# Antibody Fv variants against a Staphylococcus helix-turn-helix transcriptional regulator

Target, a helix-turn-helix transcriptional regulator from Staphylococcus: MRYEKLKTIMKEKRVTSTSLANELNIDRSTLYRKINMKDELDFTCSEMRKICLYLNISSDDFFLDL

Starting Fv, numbered sequentially along each chain: VH: QVQLVQSGAEVKKPGASVKVSCKASGYTFTLYHINWMRQAPGQGLEWMGWILALLNTATYADKFQGRVTFTLDTSISTAYMELSRLRSDDTAVYYCARLLNYGYGDYDSYWGQGTLVTVSS VL: DVVMTQSPLSLPVTLGQPASISCRSSQSLVSSSGKNKLHWYLQKPGQSPQLLIYLASNRASGVPDRFSGSGSGTDFTLKISRVEAEDVGVYYCMQDRYPPLTFGQGTKLEIK

Here is the predicted structure of the unmutated complex.
Amino acid sequence: MRYEKLKTIMKEKRVTSTSLANELNIDRSTLYRKINMKDELDFTCSEMRKICLYLNISSDDFFLDL
Amino acid sequence: QVQLVQSGAEVKKPGASVKVSCKASGYTFTLYHINWMRQAPGQGLEWMGWILALLNTATYADKFQGRVTFTLDTSISTAYMELSRLRSDDTAVYYCARLLNYGYGDYDSYWGQGTLVTVSS
Amino acid sequence: DVVMTQSPLSLPVTLGQPASISCRSSQSLVSSSGKNKLHWYLQKPGQSPQLLIYLASNRASGVPDRFSGSGSGTDFTLKISRVEAEDVGVYYCMQDRYPPLTFGQGTKLEIK
């Protein structure tokens, strides 16, 4: 699962899936699919930028466990 | 020059509300969180929460949830903090600040000059 | 909430002598990308806080090199190599890894 760090950060920041989905202007089921990379879904660059700003994290905190 | 300028000191009675303004200049107001802190006389700093203009969303520290509201007027680059049902232990200097922004890699900190709110009967 | 504990709370120092301030957090402040989300502020008398050190060890813009920060995880130190009169004020550590953002109690530095 590609975005496990995002789930951890959301818990640390006390941000719900509902609140993040609202900030991205997508529904909660679409967020679930993107986080879990179901159906080849992924975040757009714009969505990733909003996530970083909303959670006040850098892309290397959030993006890829390399 | 980044600058945050706050409204003047206020004296309130218990049970009233206060609204403190914070006018930002020198940067793109909508892209950065505005944080609110307070400092009781002779005491340390306490974080109250933040608001992000880009998403028009606010986060409140649990202690203040239900009594504090953050708002914005982006047309004049101004943030507001309103604290209701004031008590004598709400007497403090209230600060707005732009703190570190990890999303942009911006590790600067800018604080308003502070607003003394005195709550007395 | 992450508790930030500073020591000492009062620090009288002779001009030109070194000073050291300790900050301990109740939880590790190392982020998923390896950054220590611990910062130091100085509040001079009658002024707003100003950033001195960010991410444990980086000096903020315009901060003299006599200020240095060190530490990782839960234990952090601010050092002033040679105290000057303009260094008087209250020093705070602050963490921004876990909401709510929390500050230490403050260390009041005075010239004796």
């Amino acid at each position: 699962m590609r975005y496990e760090k995002l789930k951890t950060i959301m818990k640390e920041k006390r941000v719900t899936s509902t609140s993040l989905a609202n900030e991205l202007n997508i529904d909660r089921s679409t967020l679930y699919r993107k986080i879990n990379m179901k159906d080849e879904l992924d975040f757009t660059c714009s969505e990733m930028r909003k996530i970083c700003l909303y959670l006040n994290i850098s892309s290397d905190d959030f993006f890829l466990d390399l | 020059q980044v600058q945050l300028v706050q409204s003047g000191a206020e004296v309130k009675k218990p049970g009233a509300s206060v609204k403190v303004s914070c006018k930002a200049s020198g940067y793109t107001f909508t892209l950065y969180h505005i944080n609110w802190m307070r400092q009781a006389p002779g005491q340390g700093l306490e974080w109250m929460g933040w608001i992000l203009a880009l998403l028009n969303t606010a986060t409140y520290a649990d202690k203040f949830q239900g009594r504090v509201t953050f708002t914005l007027d982006t047309s004049i680059s101004t943030a507001y903090m309103e604290l209701s049902r004031l008590r004598s232990d709400d007497t403090a200097v209230y600060y707005c600040a732009r703190l570190l922004n990890y999303g942009y890699g911006d590790y600067d900190s800018y604080w308003g000059q502070g607003t003394l709110v005195t709550v007395s009967s | 909430d992450v508790v930030m504990t500073q020591s000492p709370l009062s620090l009288p120092v002779t001009l030109g002598q070194p000073a050291s301030i300790s900050c301990r957090s109740s939880q590790s402040l190392v982020s998923s990308s390896g950054k220590n989300k611990l910062h130091w502020y100085l509040q001079k008398p009658g002024q707003s806080p100003q950033l001195l050190i960010y991410l444990a060890s980086n000096r903020a813009s315009g901060v003299p090199d006599r200020f240095s920060g060190s530490g990782s995880g839960t234990d952090f130190t601010l050092k002033i190599s040679r105290v000057e009169a303009e260094d008087v004020g209250v020093y705070y550590c602050m963490q921004d890894r876990y909401p709510p953002l929390t500050f230490g109690q403050g260390t009041k530095l005075e010239i004796k």

All structures and binding effects described here are computed, not measured.

## 1. Heavy-chain G103Y, light-chain S32V

How do these two replacements affect the starting design?

Result: Predicted affinity rises sharply, and this candidate becomes the incumbent. Heavy-chain Tyr103 trades glycine's backbone hydrogen bond with target Ile57 for packing against target Arg49, Cys52 and Leu53. Light-chain Val32 gives up serine's hydrogen bonds and nestles against target Ile9, Asp61 and Leu64. Both probably bury more nonpolar surface, though their contributions cannot be separated.

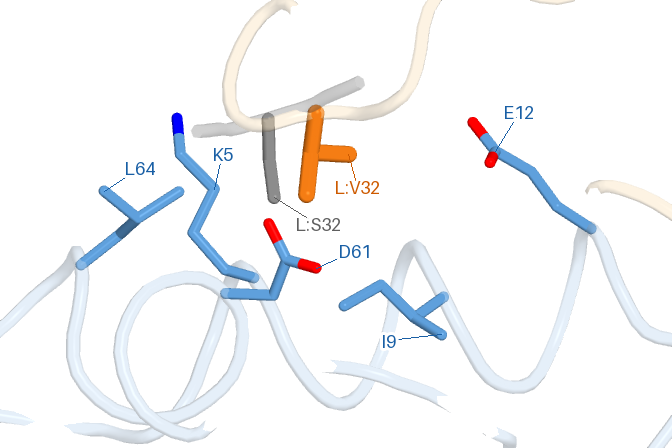
Light-chain S32V is shown near target Lys5, Ile9, Asp61 and Leu64, with the old side chain gray, the new orange and target residues blue. These views use one predicted model apiece and draw its polar contacts as dashes; the discussion ignores those that don't recur across predictions.

## 2. Heavy-chain N56Q/T57V

What follows from changing two polar neighbors in CDR-H2?

Result: Computed binding holds steady, and the incumbent stays. Hydrogen bonds to target Asn22 and Glu23 disappear, and heavy-chain Gln56 finds no lasting partner. Heavy-chain Val57 rests against target Glu23 and Tyr54, which may compensate.

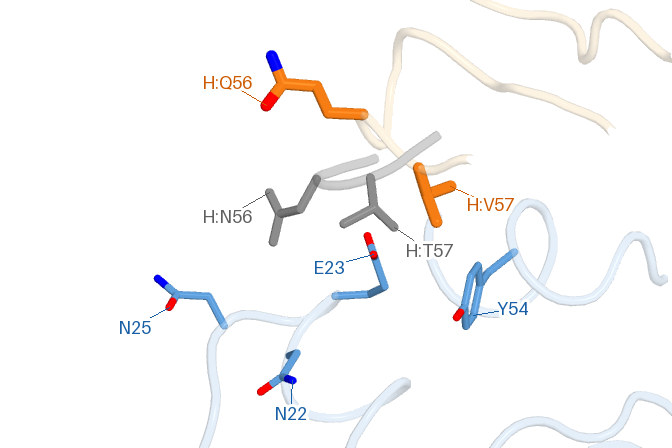
Heavy-chain N56Q/T57V appears with target Asn22, Glu23 and Tyr54.

## 3. Heavy-chain Y102L

What happens when leucine replaces this CDR-H3 aromatic residue?

Result: The replacement is predicted to be tolerated, leaving the incumbent in place. Tyrosine lies along target Asn56, Ile57 and Ser58, whereas leucine reaches only Ser58. With new contacts forming elsewhere, the ring seems dispensable.

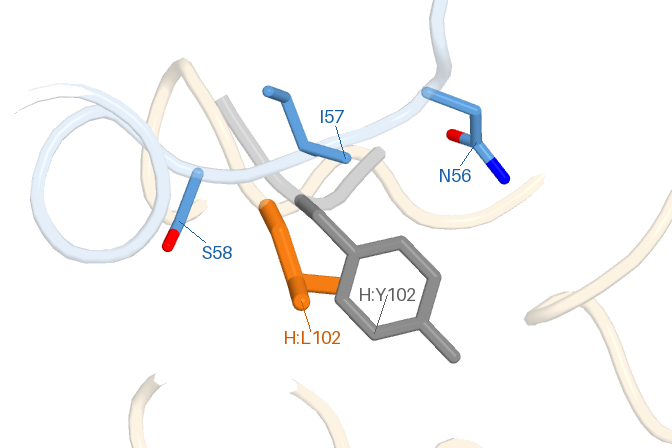
Heavy-chain Y102L is drawn beside target Asn56, Ile57 and Ser58.

## 4. Heavy-chain H33F, light-chain S33R

How do phenylalanine in CDR-H1 and arginine in CDR-L1 fare?

Result: Computed binding goes down steeply, so the incumbent stands. Heavy-chain Phe33 still touches target Leu53 but loses histidine's hydrogen bond to its backbone. Light-chain Arg33 exchanges serine's hydrogen bonds with target Asp61 for a salt bridge. Arginine's bulk or the lost bonds could be responsible.

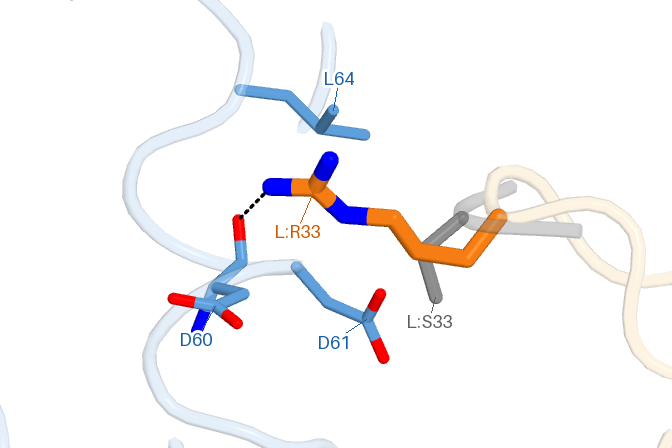
Light-chain S33R is shown with target Asp60, Asp61 and Leu64.

## 5. Heavy-chain N56P

What does proline do in CDR-H2?

Result: Predicted affinity barely moves, and the incumbent remains. Proline leans on target Glu23 in place of asparagine's hydrogen bonds to target Asn22 and Glu23, suggesting those bonds add little.

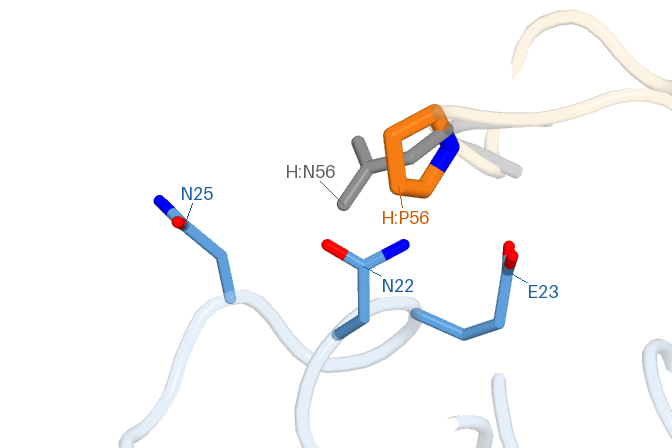
Heavy-chain N56P appears near target Asn22, Glu23 and Asn25.

## 6. Heavy-chain Y103F, light-chain S33T

What comes of removing a hydroxyl in CDR-H3 and adding a methyl in CDR-L1?

Result: The pair is computed to be neutral and is not kept. Heavy-chain Phe103 preserves tyrosine's packing and adds target Met48, while light-chain Thr33 still hydrogen-bonds to target Asp61. The tyrosine's ring probably matters more than its hydroxyl.

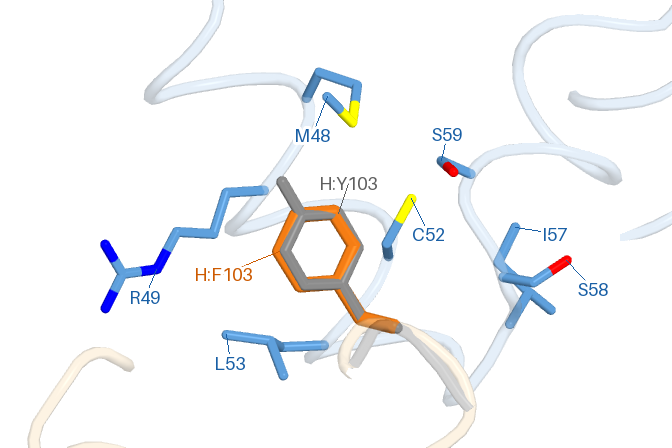
Heavy-chain Y103F is drawn with target Met48, Arg49, Cys52 and Leu53.

## 7. Heavy-chain N56D

How does a negative charge fare at this CDR-H2 position?

Result: Computed binding is essentially unchanged, and the incumbent stays. Aspartate keeps the backbone hydrogen bond to target Glu23 but loses the bond to target Asn22. Its charge sits near that glutamate without evident cost, perhaps screened by solvent.

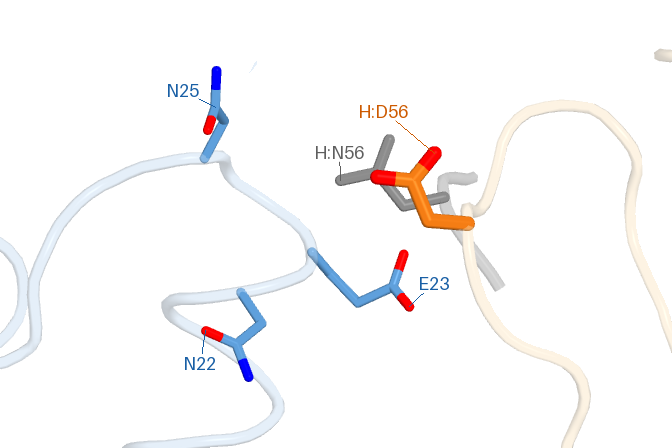
Heavy-chain N56D is shown beside target Asn22, Glu23 and Asn25.

## 8. Heavy-chain L31I, light-chain R97L

What if CDR-H1 takes isoleucine while CDR-L3 loses a charge?

Result: The pair is computed to be favorable, giving a new incumbent. Light-chain Leu97 loses the salt bridge to target Glu12 but keeps its backbone hydrogen bond to target Lys13. Heavy-chain residue 31 only grazes the target before and after. These contacts do not explain the gain.

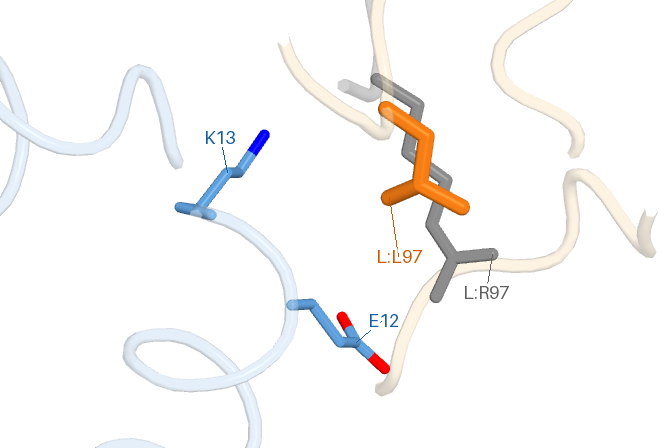
Light-chain R97L appears with target Glu12 and Lys13.

## 9. Light-chain Y98N/P100I

How do these two CDR-L3 replacements compare with the incumbent?

Result: Predicted affinity falls, and neither is kept. Light-chain Tyr98 packs against target Glu12, which asparagine merely brushes, and light-chain Ile100 loses proline's faint contact with target Arg14. Lost ring packing or a less rigid loop may account for the decline.

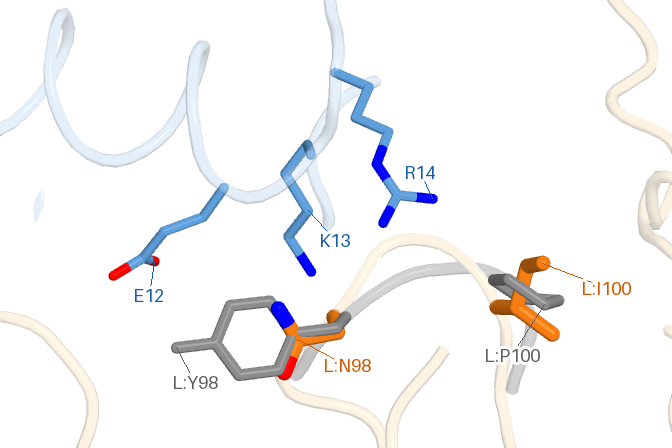
Light-chain Y98N/P100I is drawn near target Glu12, Lys13 and Arg14.

## 10. Heavy-chain I31K/N101S

What do lysine in CDR-H1 and serine in CDR-H3 change?

Result: This candidate is predicted to be tolerated but does not displace the incumbent. Heavy-chain residue 31 still skims target Arg49 and Leu53, and heavy-chain residue 101 still skims target Asn56. Both seem peripheral, although two neighboring backbone hydrogen bonds to target Asn56 disappear.

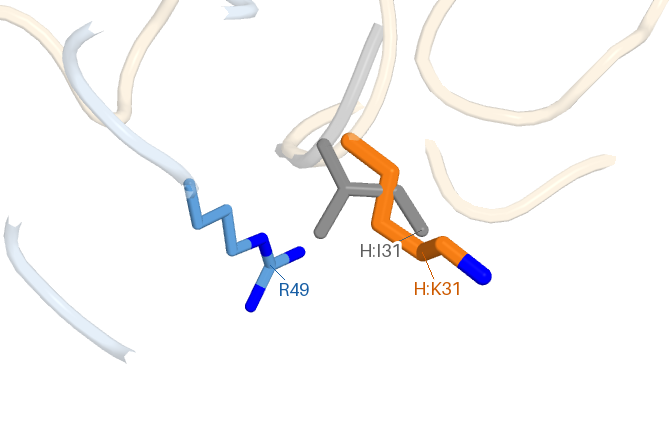
Heavy-chain I31K is shown with target Arg49.

## 11. Light-chain V32F/L97T

How does a ring in CDR-L1 combine with threonine in CDR-L3?

Result: The combination is expected to hurt binding, so the incumbent remains. Light-chain Phe32 keeps valine's contact with target Ile9 but trades target Asp61 for Lys5 and Thr8. Light-chain Thr97 retains the backbone bond to target Lys13. The ring may be too large, but neither replacement is tested alone.

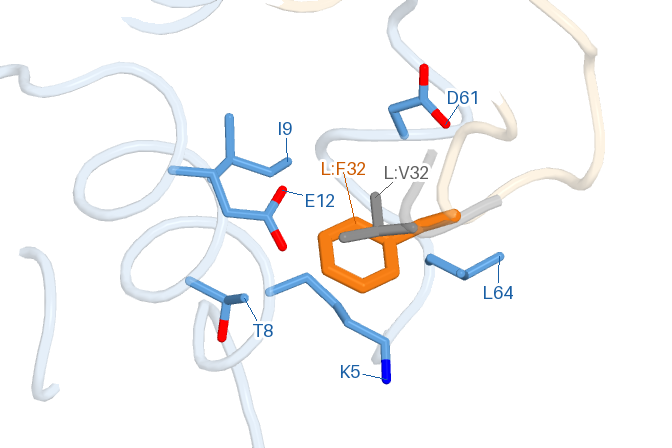
Light-chain V32F appears among target Lys5, Thr8, Ile9 and Asp61.

## 12. Heavy-chain L55N, light-chain L97Q

What happens when amides replace leucines in CDR-H2 and CDR-L3?

Result: Computed binding goes down, and the candidate is set aside. Heavy-chain Asn55 hydrogen-bonds to the backbone of target Glu23 but loses leucine's packing against target Tyr54. Light-chain Gln97 adds a hydrogen bond to target Glu12. The new bonds may not repay the cost of stripping water from the amides.

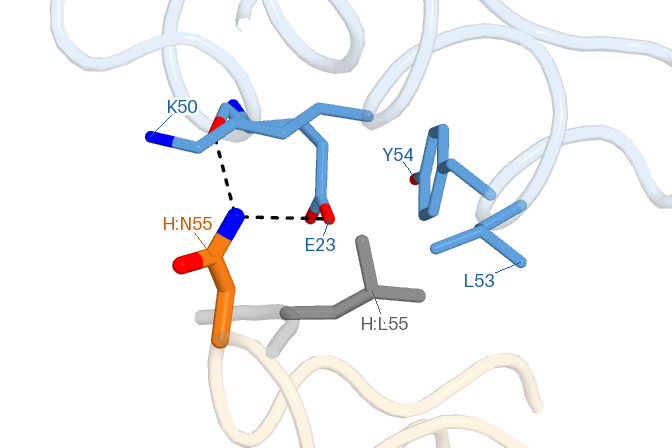
Heavy-chain L55N is drawn with target Glu23, Lys50, Leu53 and Tyr54.

## 13. Light-chain L97H

How does histidine compare with leucine in CDR-L3?

Result: Predicted affinity stays level, and the incumbent keeps leucine. The hydrogen bond to target Lys13 persists, as it does in every variant here, presumably because it uses the binder's backbone.

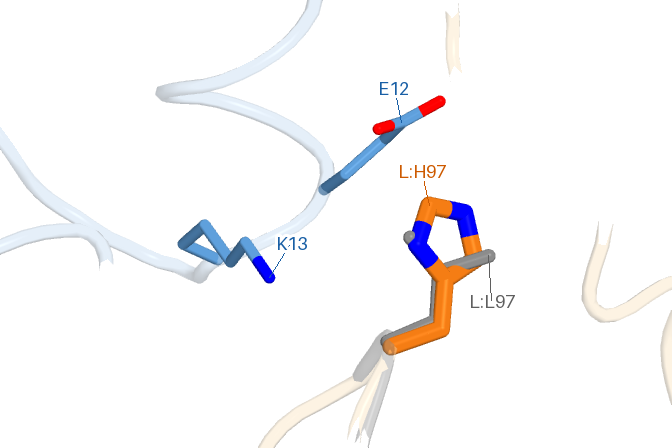
Light-chain L97H is shown beside target Glu12 and Lys13.

## 14. Light-chain P99M

What follows when methionine replaces this CDR-L3 proline?

Result: Computed binding goes up, making this candidate the incumbent. Methionine keeps the packing against target Lys13, and its backbone gains hydrogen bonds to target Glu12 and Arg14. Proline lacks a backbone NH, so supplying one plausibly helps, though heavy-chain contacts also shift.

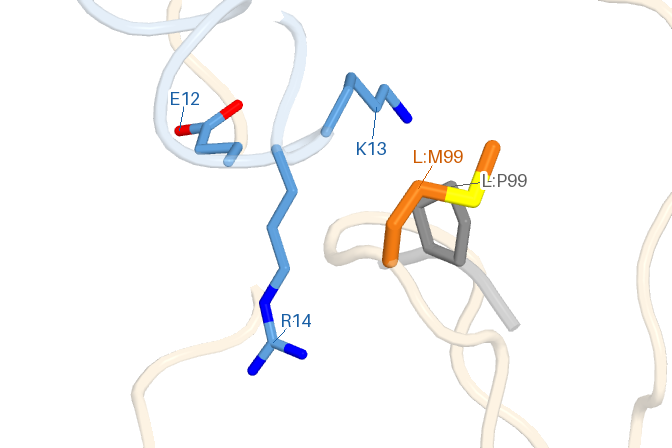
Light-chain P99M appears with target Glu12, Lys13 and Arg14.

## 15. Heavy-chain Y102E

How does glutamate fare at this CDR-H3 position?

Result: The replacement is predicted to be damaging and is dropped. Glutamate keeps tyrosine's contacts with target Asn56 and Ile57, but light-chain Lys37 loses its salt bridge to target Asp61. Since leucine is tolerated here, charge is a likelier cause than the missing ring.

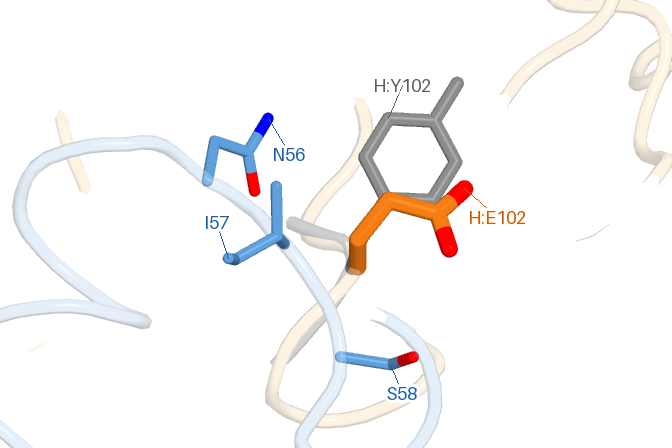
Heavy-chain Y102E is drawn near target Asn56, Ile57 and Ser58.

## The final design

The best candidate carries heavy-chain L31I/G103Y and light-chain S32V/R97L/P99M, and its predicted binding is far stronger than that of the start.

Final sequence: VH: QVQLVQSGAEVKKPGASVKVSCKASGYTFTIYHINWMRQAPGQGLEWMGWILALLNTATYADKFQGRVTFTLDTSISTAYMELSRLRSDDTAVYYCARLLNYYYGDYDSYWGQGTLVTVSS VL: DVVMTQSPLSLPVTLGQPASISCRSSQSLVSVSGKNKLHWYLQKPGQSPQLLIYLASNRASGVPDRFSGSGSGTDFTLKISRVEAEDVGVYYCMQDLYMPLTFGQGTKLEIK

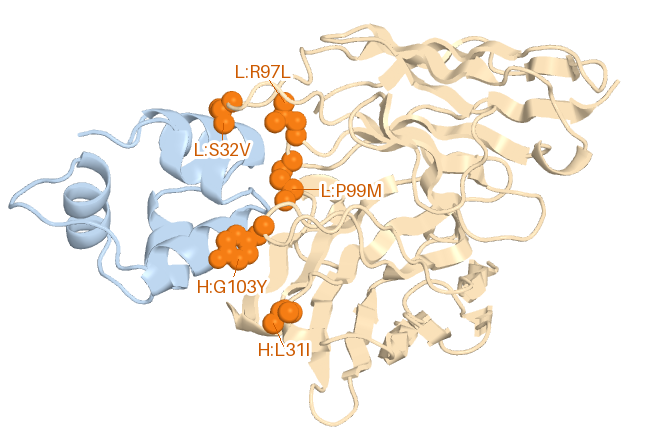
The whole final complex shows the target in pale blue, the binder in pale orange and side chains that differ from the start as orange spheres.

## What this target wants

The predictions favor an aromatic ring at heavy-chain 103 against target Arg49, Cys52 and Leu53, together with a compact nonpolar residue at light-chain 32 against target Ile9 and Leu64. They also favor methionine over proline at light-chain 99, where the backbone bonds to target Glu12 and Arg14.

Paired replacements suggest, less firmly, keeping leucine at heavy-chain 55 against target Tyr54, tyrosine at light-chain 98 against target Glu12, and serine or threonine at light-chain 33 beside target Asp61. Heavy-chain 56 accepts varied side chains, and light-chain 97 does about equally well with leucine or histidine.

The predictions disfavor glutamate at heavy-chain 102 and, tentatively, bulky residues at light-chain 32 and 33. An added salt bridge or hydrogen bond does not by itself ensure better computed binding.